# Designing a minibinder against gamma-glutamylcyclotransferase

Let's begin with a phenylalanine, the only aromatic residue in a patch of glutamates, alanines, valines and a leucine. That patch was the binding site on our target, gamma-glutamylcyclotransferase from Persicimonas caeni. Every structure and binding effect I'll describe was computed, and none was measured.

Here is the target: MTVRTEQMTRLFVYGTLRPSESRWPAIEEFVARAEPAKLEGFRMHALPEGYPAIEPGQGEVIGTLLHLEPALVVAALAKADQIEGYIEGSPDSLYERVVVDVGGADAYTYVYHPNRRDHLHTRGRLIESGDWLNRG

And here is the starting minibinder, 80 residues long: GKDGVTFRVMVNKRPKSSDEENLDIIIFDMNEGRTVAERTIPVLASLSPEQKRYSVLLIARKFAEKHGYKNVKYIIEFLN

Here is the predicted structure of the unmutated complex.
Amino acid sequence: MTVRTEQMTRLFVYGTLRPSESRWPAIEEFVARAEPAKLEGFRMHALPEGYPAIEPGQGEVIGTLLHLEPALVVAALAKADQIEGYIEGSPDSLYERVVVDVGGADAYTYVYHPNRRDHLHTRGRLIESGDWLNRG
Amino acid sequence: GKDGVTFRVMVNKRPKSSDEENLDIIIFDMNEGRTVAERTIPVLASLSPEQKRYSVLLIARKFAEKHGYKNVKYIIEFLN
């Protein structure tokens, strides 16, 4: 049995995990390279807690596609999950890690957990630019 | 100094789940005689010994880069 190099190694980030943002230092060591990217079919809100969240909807999200070191992908996702408050199978997760299409390539990203929809819509502010770094 | 340093990178492998194991990593600065980092990372248990060694090397190299170490030599030692 051989370990395959085809494991999903792409992570789309749009908020505090973007390069030069507050949480970037926690995952930078796992990243081989980063490039600008957009995620279609999602919209972004700023939450009063001081970070963004996305959900399916009309719009596009501006972000960064991270290409993770293949040998470190498990460590990278474990750290990102911790930061985003994702616990597999838990209805109490803050965000859910899902697979999305980013420019024709599959990537992981973190969407706001569906059980928190009311918080997002009642306390969130729509970021019309779709860009956390241009949130007005 | 942080130039021409030798890191002894000691690793203990510890089971985490059926598919994963933890690598407990200690980075020891042999020139100054002190531990400069301790951390744990999960990896796929199915990685070959060479791949696990490479994972550790990447972690140690990124640590060295982030903290301003230059011209570093790495001695990687799995304790189990």
């Amino acid at each position: 049995m051989t370990v395959r190099t085809e494991q999903m190694t792409r992570l789309f980030v749009y908020g505090t995990l973007r390069p030069s943002e507050s949480r970037w230092p926690a995952i930078e060591e796992f990243v081989a390279r980063a490039e600008p990217a957009k995620l279609e079919g999602f919209r972004m809100h700023a939450l009063p807690e001081g970070y963004p969240a996305i959900e399916p909807g009309q719009g596009e999200v501006i972000g960064t596609l991270l290409h993770l070191e293949p040998a470190l992908v498990v460590a990278a996702l474990a750290k990102a999950d911790q930061i985003e408050g994702y616990i597999e199978g838990s209805p109490d997760s803050l965000y859910e890690r899902v697979v999305v299409d980013v420019g024709g390539a599959d990537a992981y990203t973190y969407v706001y957990h569906p059980n928190r929809r009311d918080h997002l819509h009642t306390r969130g502010r729509l970021i019309e630019s779709g860009d956390w770094l241009n949130r007005g | 100094g942080k130039d021409g340093v030798t890191f002894r990178v000691m690793v203990n492998k510890r089971p985490k789940s059926s598919d994963e194991e933890n690598l407990d990593i200690i980075i020891f600065d042999m020139n100054e005689g002190r531990t400069v980092a301790e951390r744990t990372i999960p990896v796929l248990a199915s990685l070959s010994p060479e791949q696990k060694r490479y994972s550790v090397l990447l972690i140690a190299r990124k640590f060295a880069e982030k903290h301003g170490y230059k011209n570093v030599k790495y001695i990687i030692e799995f304790l189990n």

The binder's first helix laid Ile59 against that phenylalanine, the target's Phe30, while its second and third strands met the target's Val74. Each round tested a mutation on the best design so far, which I'll call the template.

## The face of the helix

The first round was K62M, and under it binding was predicted to be worse. Lys62, on the binder's helix, had rested against the target's Glu29. With methionine, the binder could not be placed reliably. Methionine is long but uncharged, so I'd infer that a positive charge suited this acidic edge.

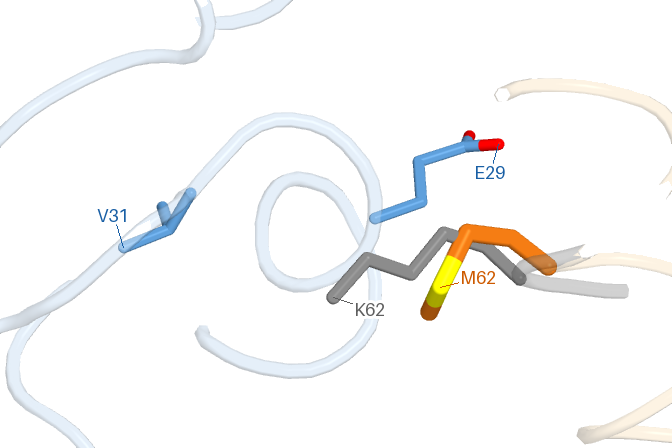
K62M beside the target's Glu29 and Val31, with the old side chain in gray, the new one in orange and target residues in blue. In every panel, a dashed line is a polar contact in that particular model; a bond that most other predictions lack is treated as absent in the text.

If I59N was made, the binder was expected to bind less well. Its Ile59 had nestled against the target's Phe30 and Leu72, and the mutant had no clear binding position. A polar amide was probably a poor partner for those greasy side chains.

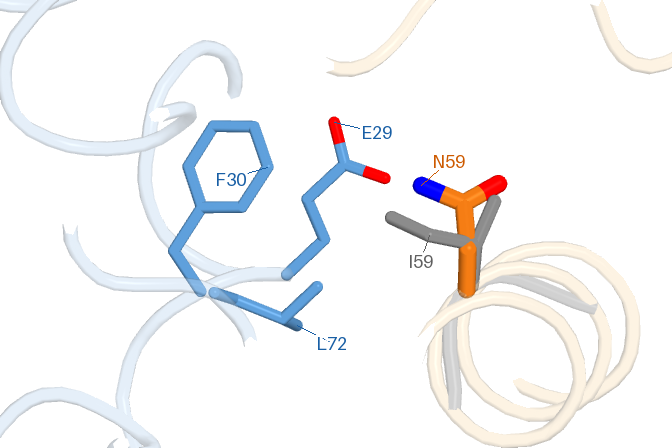
I59N laid onto the template's pose, with the target's Glu29, Phe30 and Leu72.

When the binder took on S55E, its modelled engagement was impaired. Ser55, a turn earlier on the helix, had hydrogen-bonded to the backbone of the target's Ala71. Glutamate left the docking uncertain, perhaps because a longer, charged side chain could not reproduce that close approach.

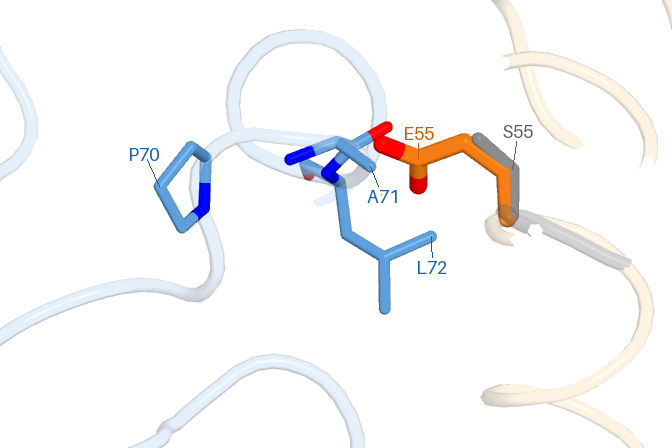
S55E superimposed on the template's pose, near the target's Pro70, Ala71 and Leu72.

Predicted binding after L58Y: reduced. The helix's Leu58 had leaned on the target's Glu69 and Leu72, and no dependable arrangement emerged with tyrosine. The ring may have been the wrong shape for the space leucine filled.

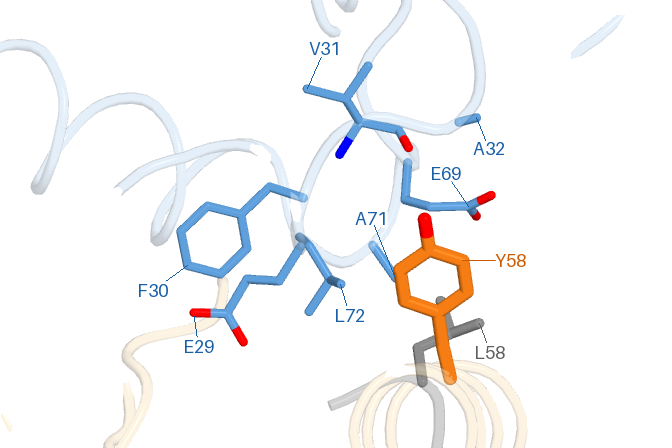
L58Y among target residues including Phe30, Glu69 and Leu72.

## Along the third strand and the helix

Under R39E, computed binding was worse. Arg39, on the binder's third strand, had formed a salt bridge with the target's Glu29, and the mutant's placement was unresolved. Reversing the charge presumably turned attraction into repulsion.

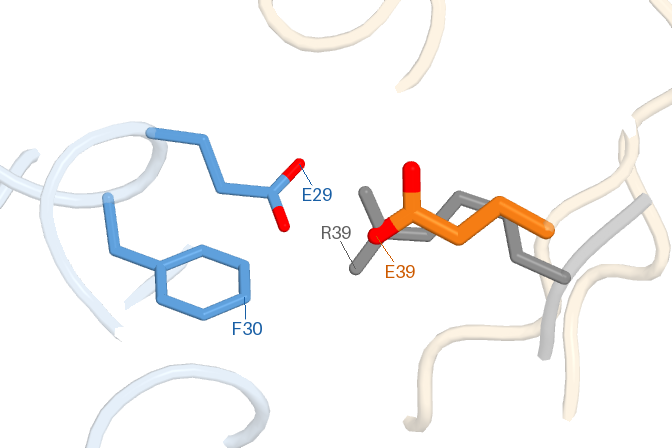
R39E with the target's Glu29 and Phe30.

With L58E, back on the helix, the binder was predicted to bind more weakly. Leucine's contacts with the target's Glu69 and Leu72 gave way to an uncertain complex. A carboxylate there would offer less hydrophobic surface and sit beside another acid, and either could have hurt.

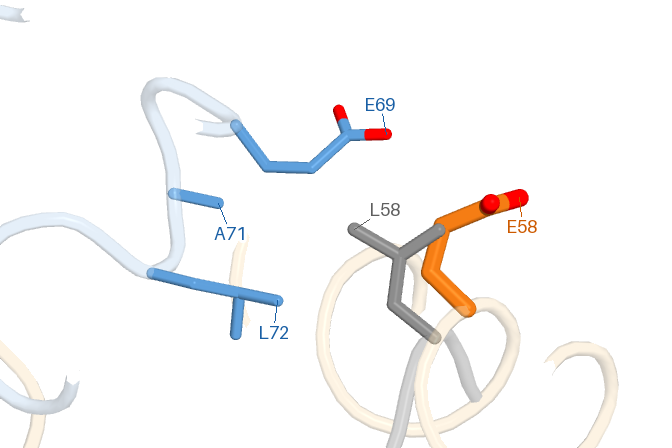
L58E with the target's Glu69, Ala71 and Leu72.

When the binder took on V43D, its predicted engagement was roughly preserved. Val43, on the third strand, had only grazed the target's Val74, so there may have been little to lose. Still, the aspartate mutant's position on the target was doubtful, and it was not carried forward.

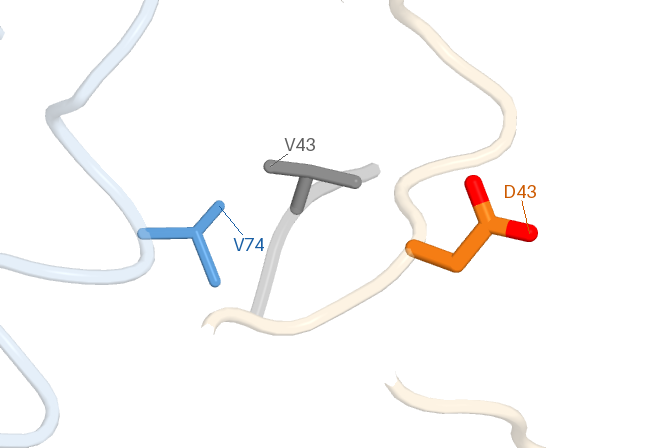
V43D laid onto the template's pose, beside the target's Val74.

Expected binding after P42A: reduced. Pro42, next door on that strand, had sat against the target's Val74 and Ala75, whereas alanine gave no convincing fit. Proline supplies both a nonpolar ring and a restrained backbone, and losing either might have mattered.

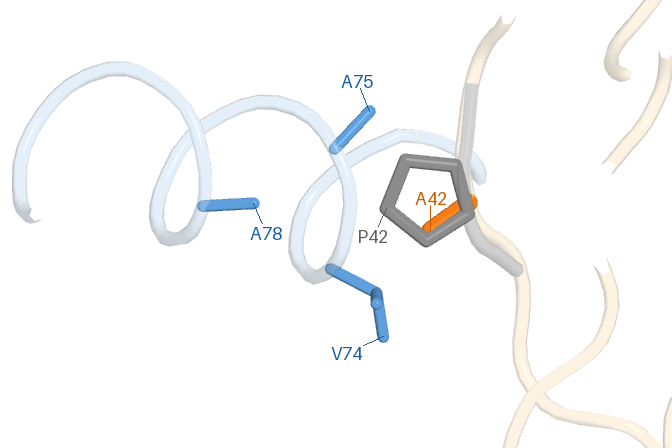
P42A with the target's Val74, Ala75 and Ala78.

Under Q51F, modelled binding was worse. The helix's Gln51 had made no lasting contact with the target, and the phenylalanine mutant could not be positioned with confidence. The contacts did not explain this one.

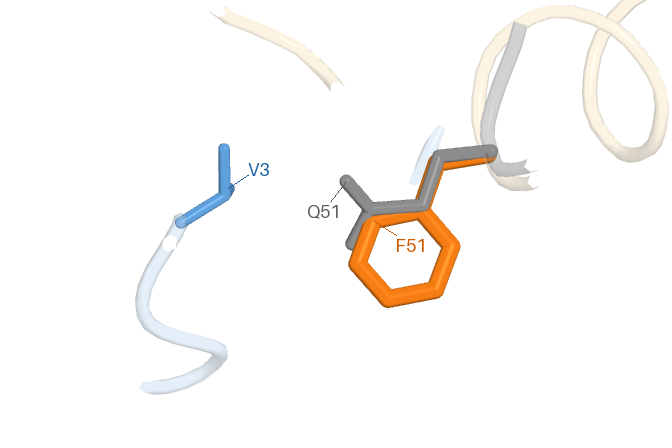
Q51F superimposed on the template's pose, with the target's Val3.

If I59Q was made, the binder was expected to hold the target less well. Isoleucine's packing against the target's Phe30 and Leu72 was replaced by no trustworthy arrangement. Glutamine reaches further than asparagine, yet both fared worse, which suggested that polarity was the trouble at this helix position.

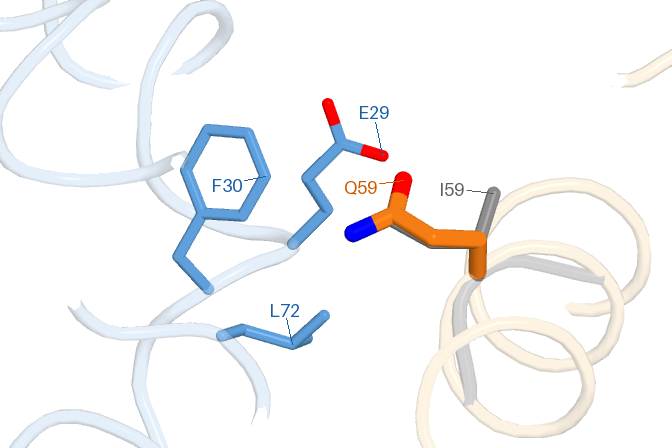
I59Q laid onto the template's pose, with the target's Glu29, Phe30 and Leu72.

When the helix took on Q51Y, computed engagement was impaired. Gln51 had no steady contact to lose, and tyrosine left the binding mode unclear. Both aromatic replacements had now done poorly, for no reason visible at the interface. The template was still the starting design.

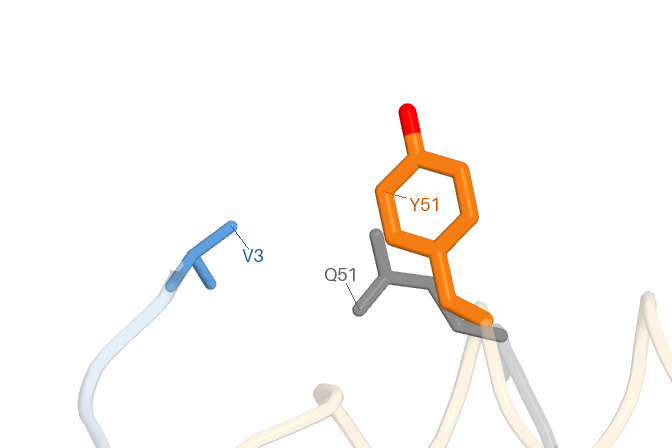
Q51Y with the target's Val3.

## Around the target's Val74

Predicted binding after L44P: greatly improved. On the binder's third strand, leucine had touched the target's Val74, and so did proline. The new contacts appeared over on the helix, where Tyr54 settled against the target's Ala71, and Lys62 gained packing and a salt bridge with the target's Glu69.

How could a strand mutation do that? Proline restricts the backbone and often disrupts strands, but here it may have favored a local shape that seated the whole binder better. This mutant became the template.

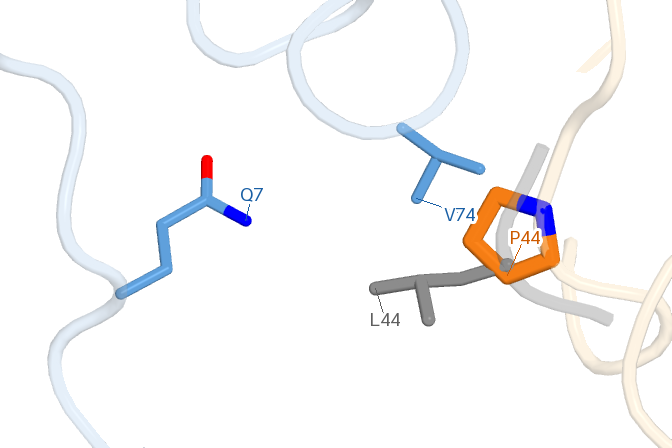
L44P with the target's Gln7 and Val74.

Under E20Y, binding was predicted to be better. Glutamate and tyrosine, on the binder's second strand, both lay against the target's Val74. An aromatic ring plausibly covered that nonpolar side chain better than a carboxylate, which prefers water. Tyr20 joined Pro44 in the template.

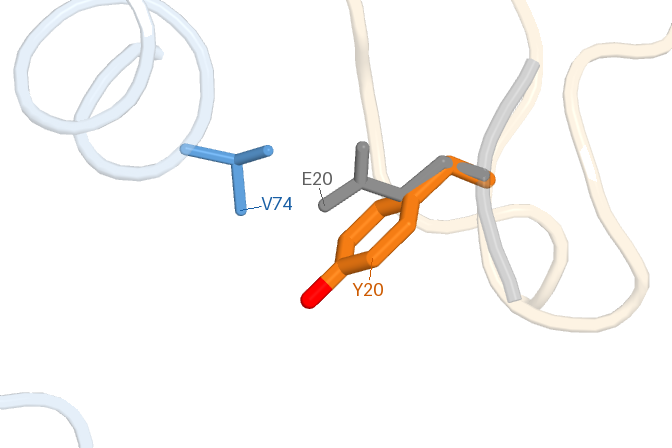
E20Y beside the target's Val74.

## The helix and the loops

If L58I was made, the binder was expected to bind worse. Isoleucine kept leucine's contacts with the target's Glu69 and Leu72, but the binder's Lys62 no longer rested on the target's Glu29. Branching closer to the backbone may have nudged the helix. Together with the tyrosine and glutamate results, this suggested that leucine's particular shape mattered along with its greasiness, and Leu58 stayed.

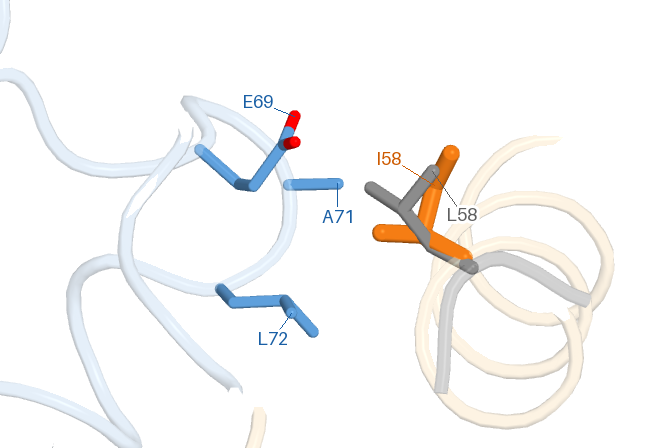
L58I with the target's Glu69, Ala71 and Leu72.

When the binder took on L47F, its modelled engagement was enhanced. Leu47, in a loop, had no persistent contact, while phenylalanine just brushed the target's Ala71. The larger ring may have added a little nonpolar cover, though so light a touch hardly explained the gain. Phe47 was carried forward.

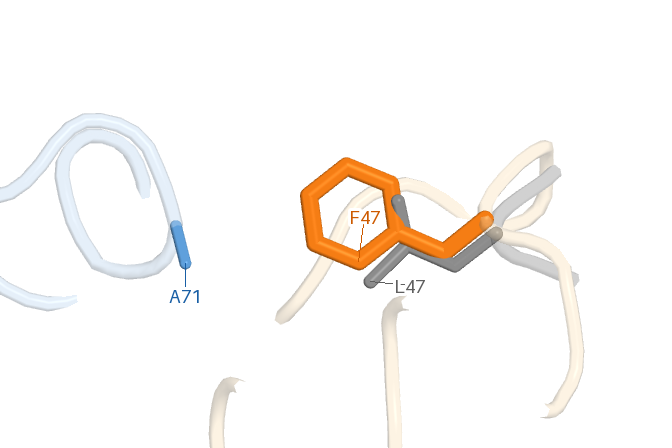
L47F beside the target's Ala71.

Computed binding after G1N: essentially unchanged. Neither glycine nor asparagine, in the loop at the binder's amino terminus, stayed in touch with the target. The template kept its glycine.

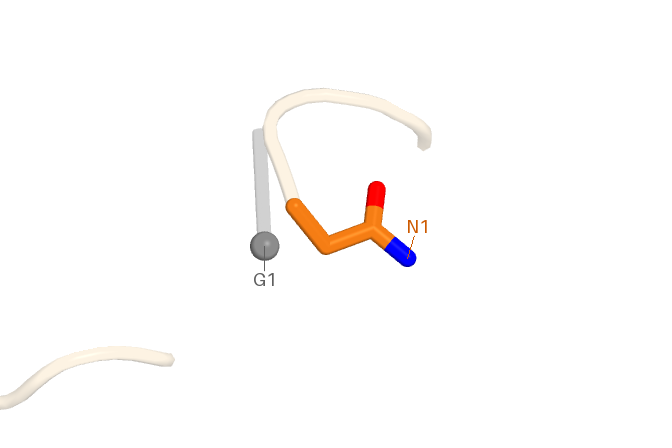
G1N, with no target residue near enough to draw.

## The whole interface

The best design overall carried L44P, E20Y and L47F, and it was predicted to bind far better than the starting design, with a confidently modelled interface.

Here is its sequence: GKDGVTFRVMVNKRPKSSDYENLDIIIFDMNEGRTVAERTIPVPASFSPEQKRYSVLLIARKFAEKHGYKNVKYIIEFLN

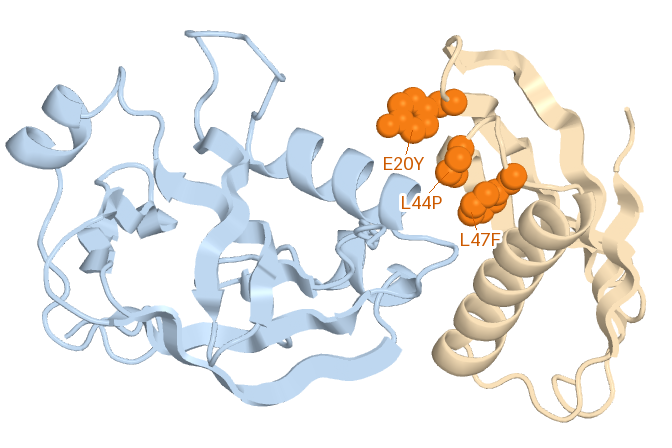
The whole final complex, with the target in pale blue, the binder in pale orange and the side chains that differ from the start as orange spheres.

So what did this target want? Around its Val74 and Ala75, the predictions favored nonpolar cover from the binder's strands: an aromatic Tyr20, an aliphatic Ile41, and the compact rings of Pro42 and Pro44, the last of which brought the largest gain. Near the target's Ala71 they favored Phe47 in the loop and a small Ser55 hydrogen-bonding to the backbone, with the binder's Tyr54 packed alongside. Over the target's Leu72 they preferred leucine specifically at binder position 58, and a hydrophobic Ile59 that also reached the target's Phe30 and Glu29.

Along the acidic edge, they favored positive side chains. The binder's Arg39 and Lys66 formed salt bridges with the target's Glu29 and Glu28, respectively. Its Lys62 ended up against the target's Glu29 and hydrogen-bonded to the backbone of Val31, without the earlier bridge to Glu69.

And what should you avoid in the binder? On these predictions, stay away from acids at positions 39, 55 and 58, polar amides at 59, and aromatic rings at 51 and 58. Be wary, too, of swaps that look mild: alanine for Pro42, methionine for Lys62, and even isoleucine for Leu58.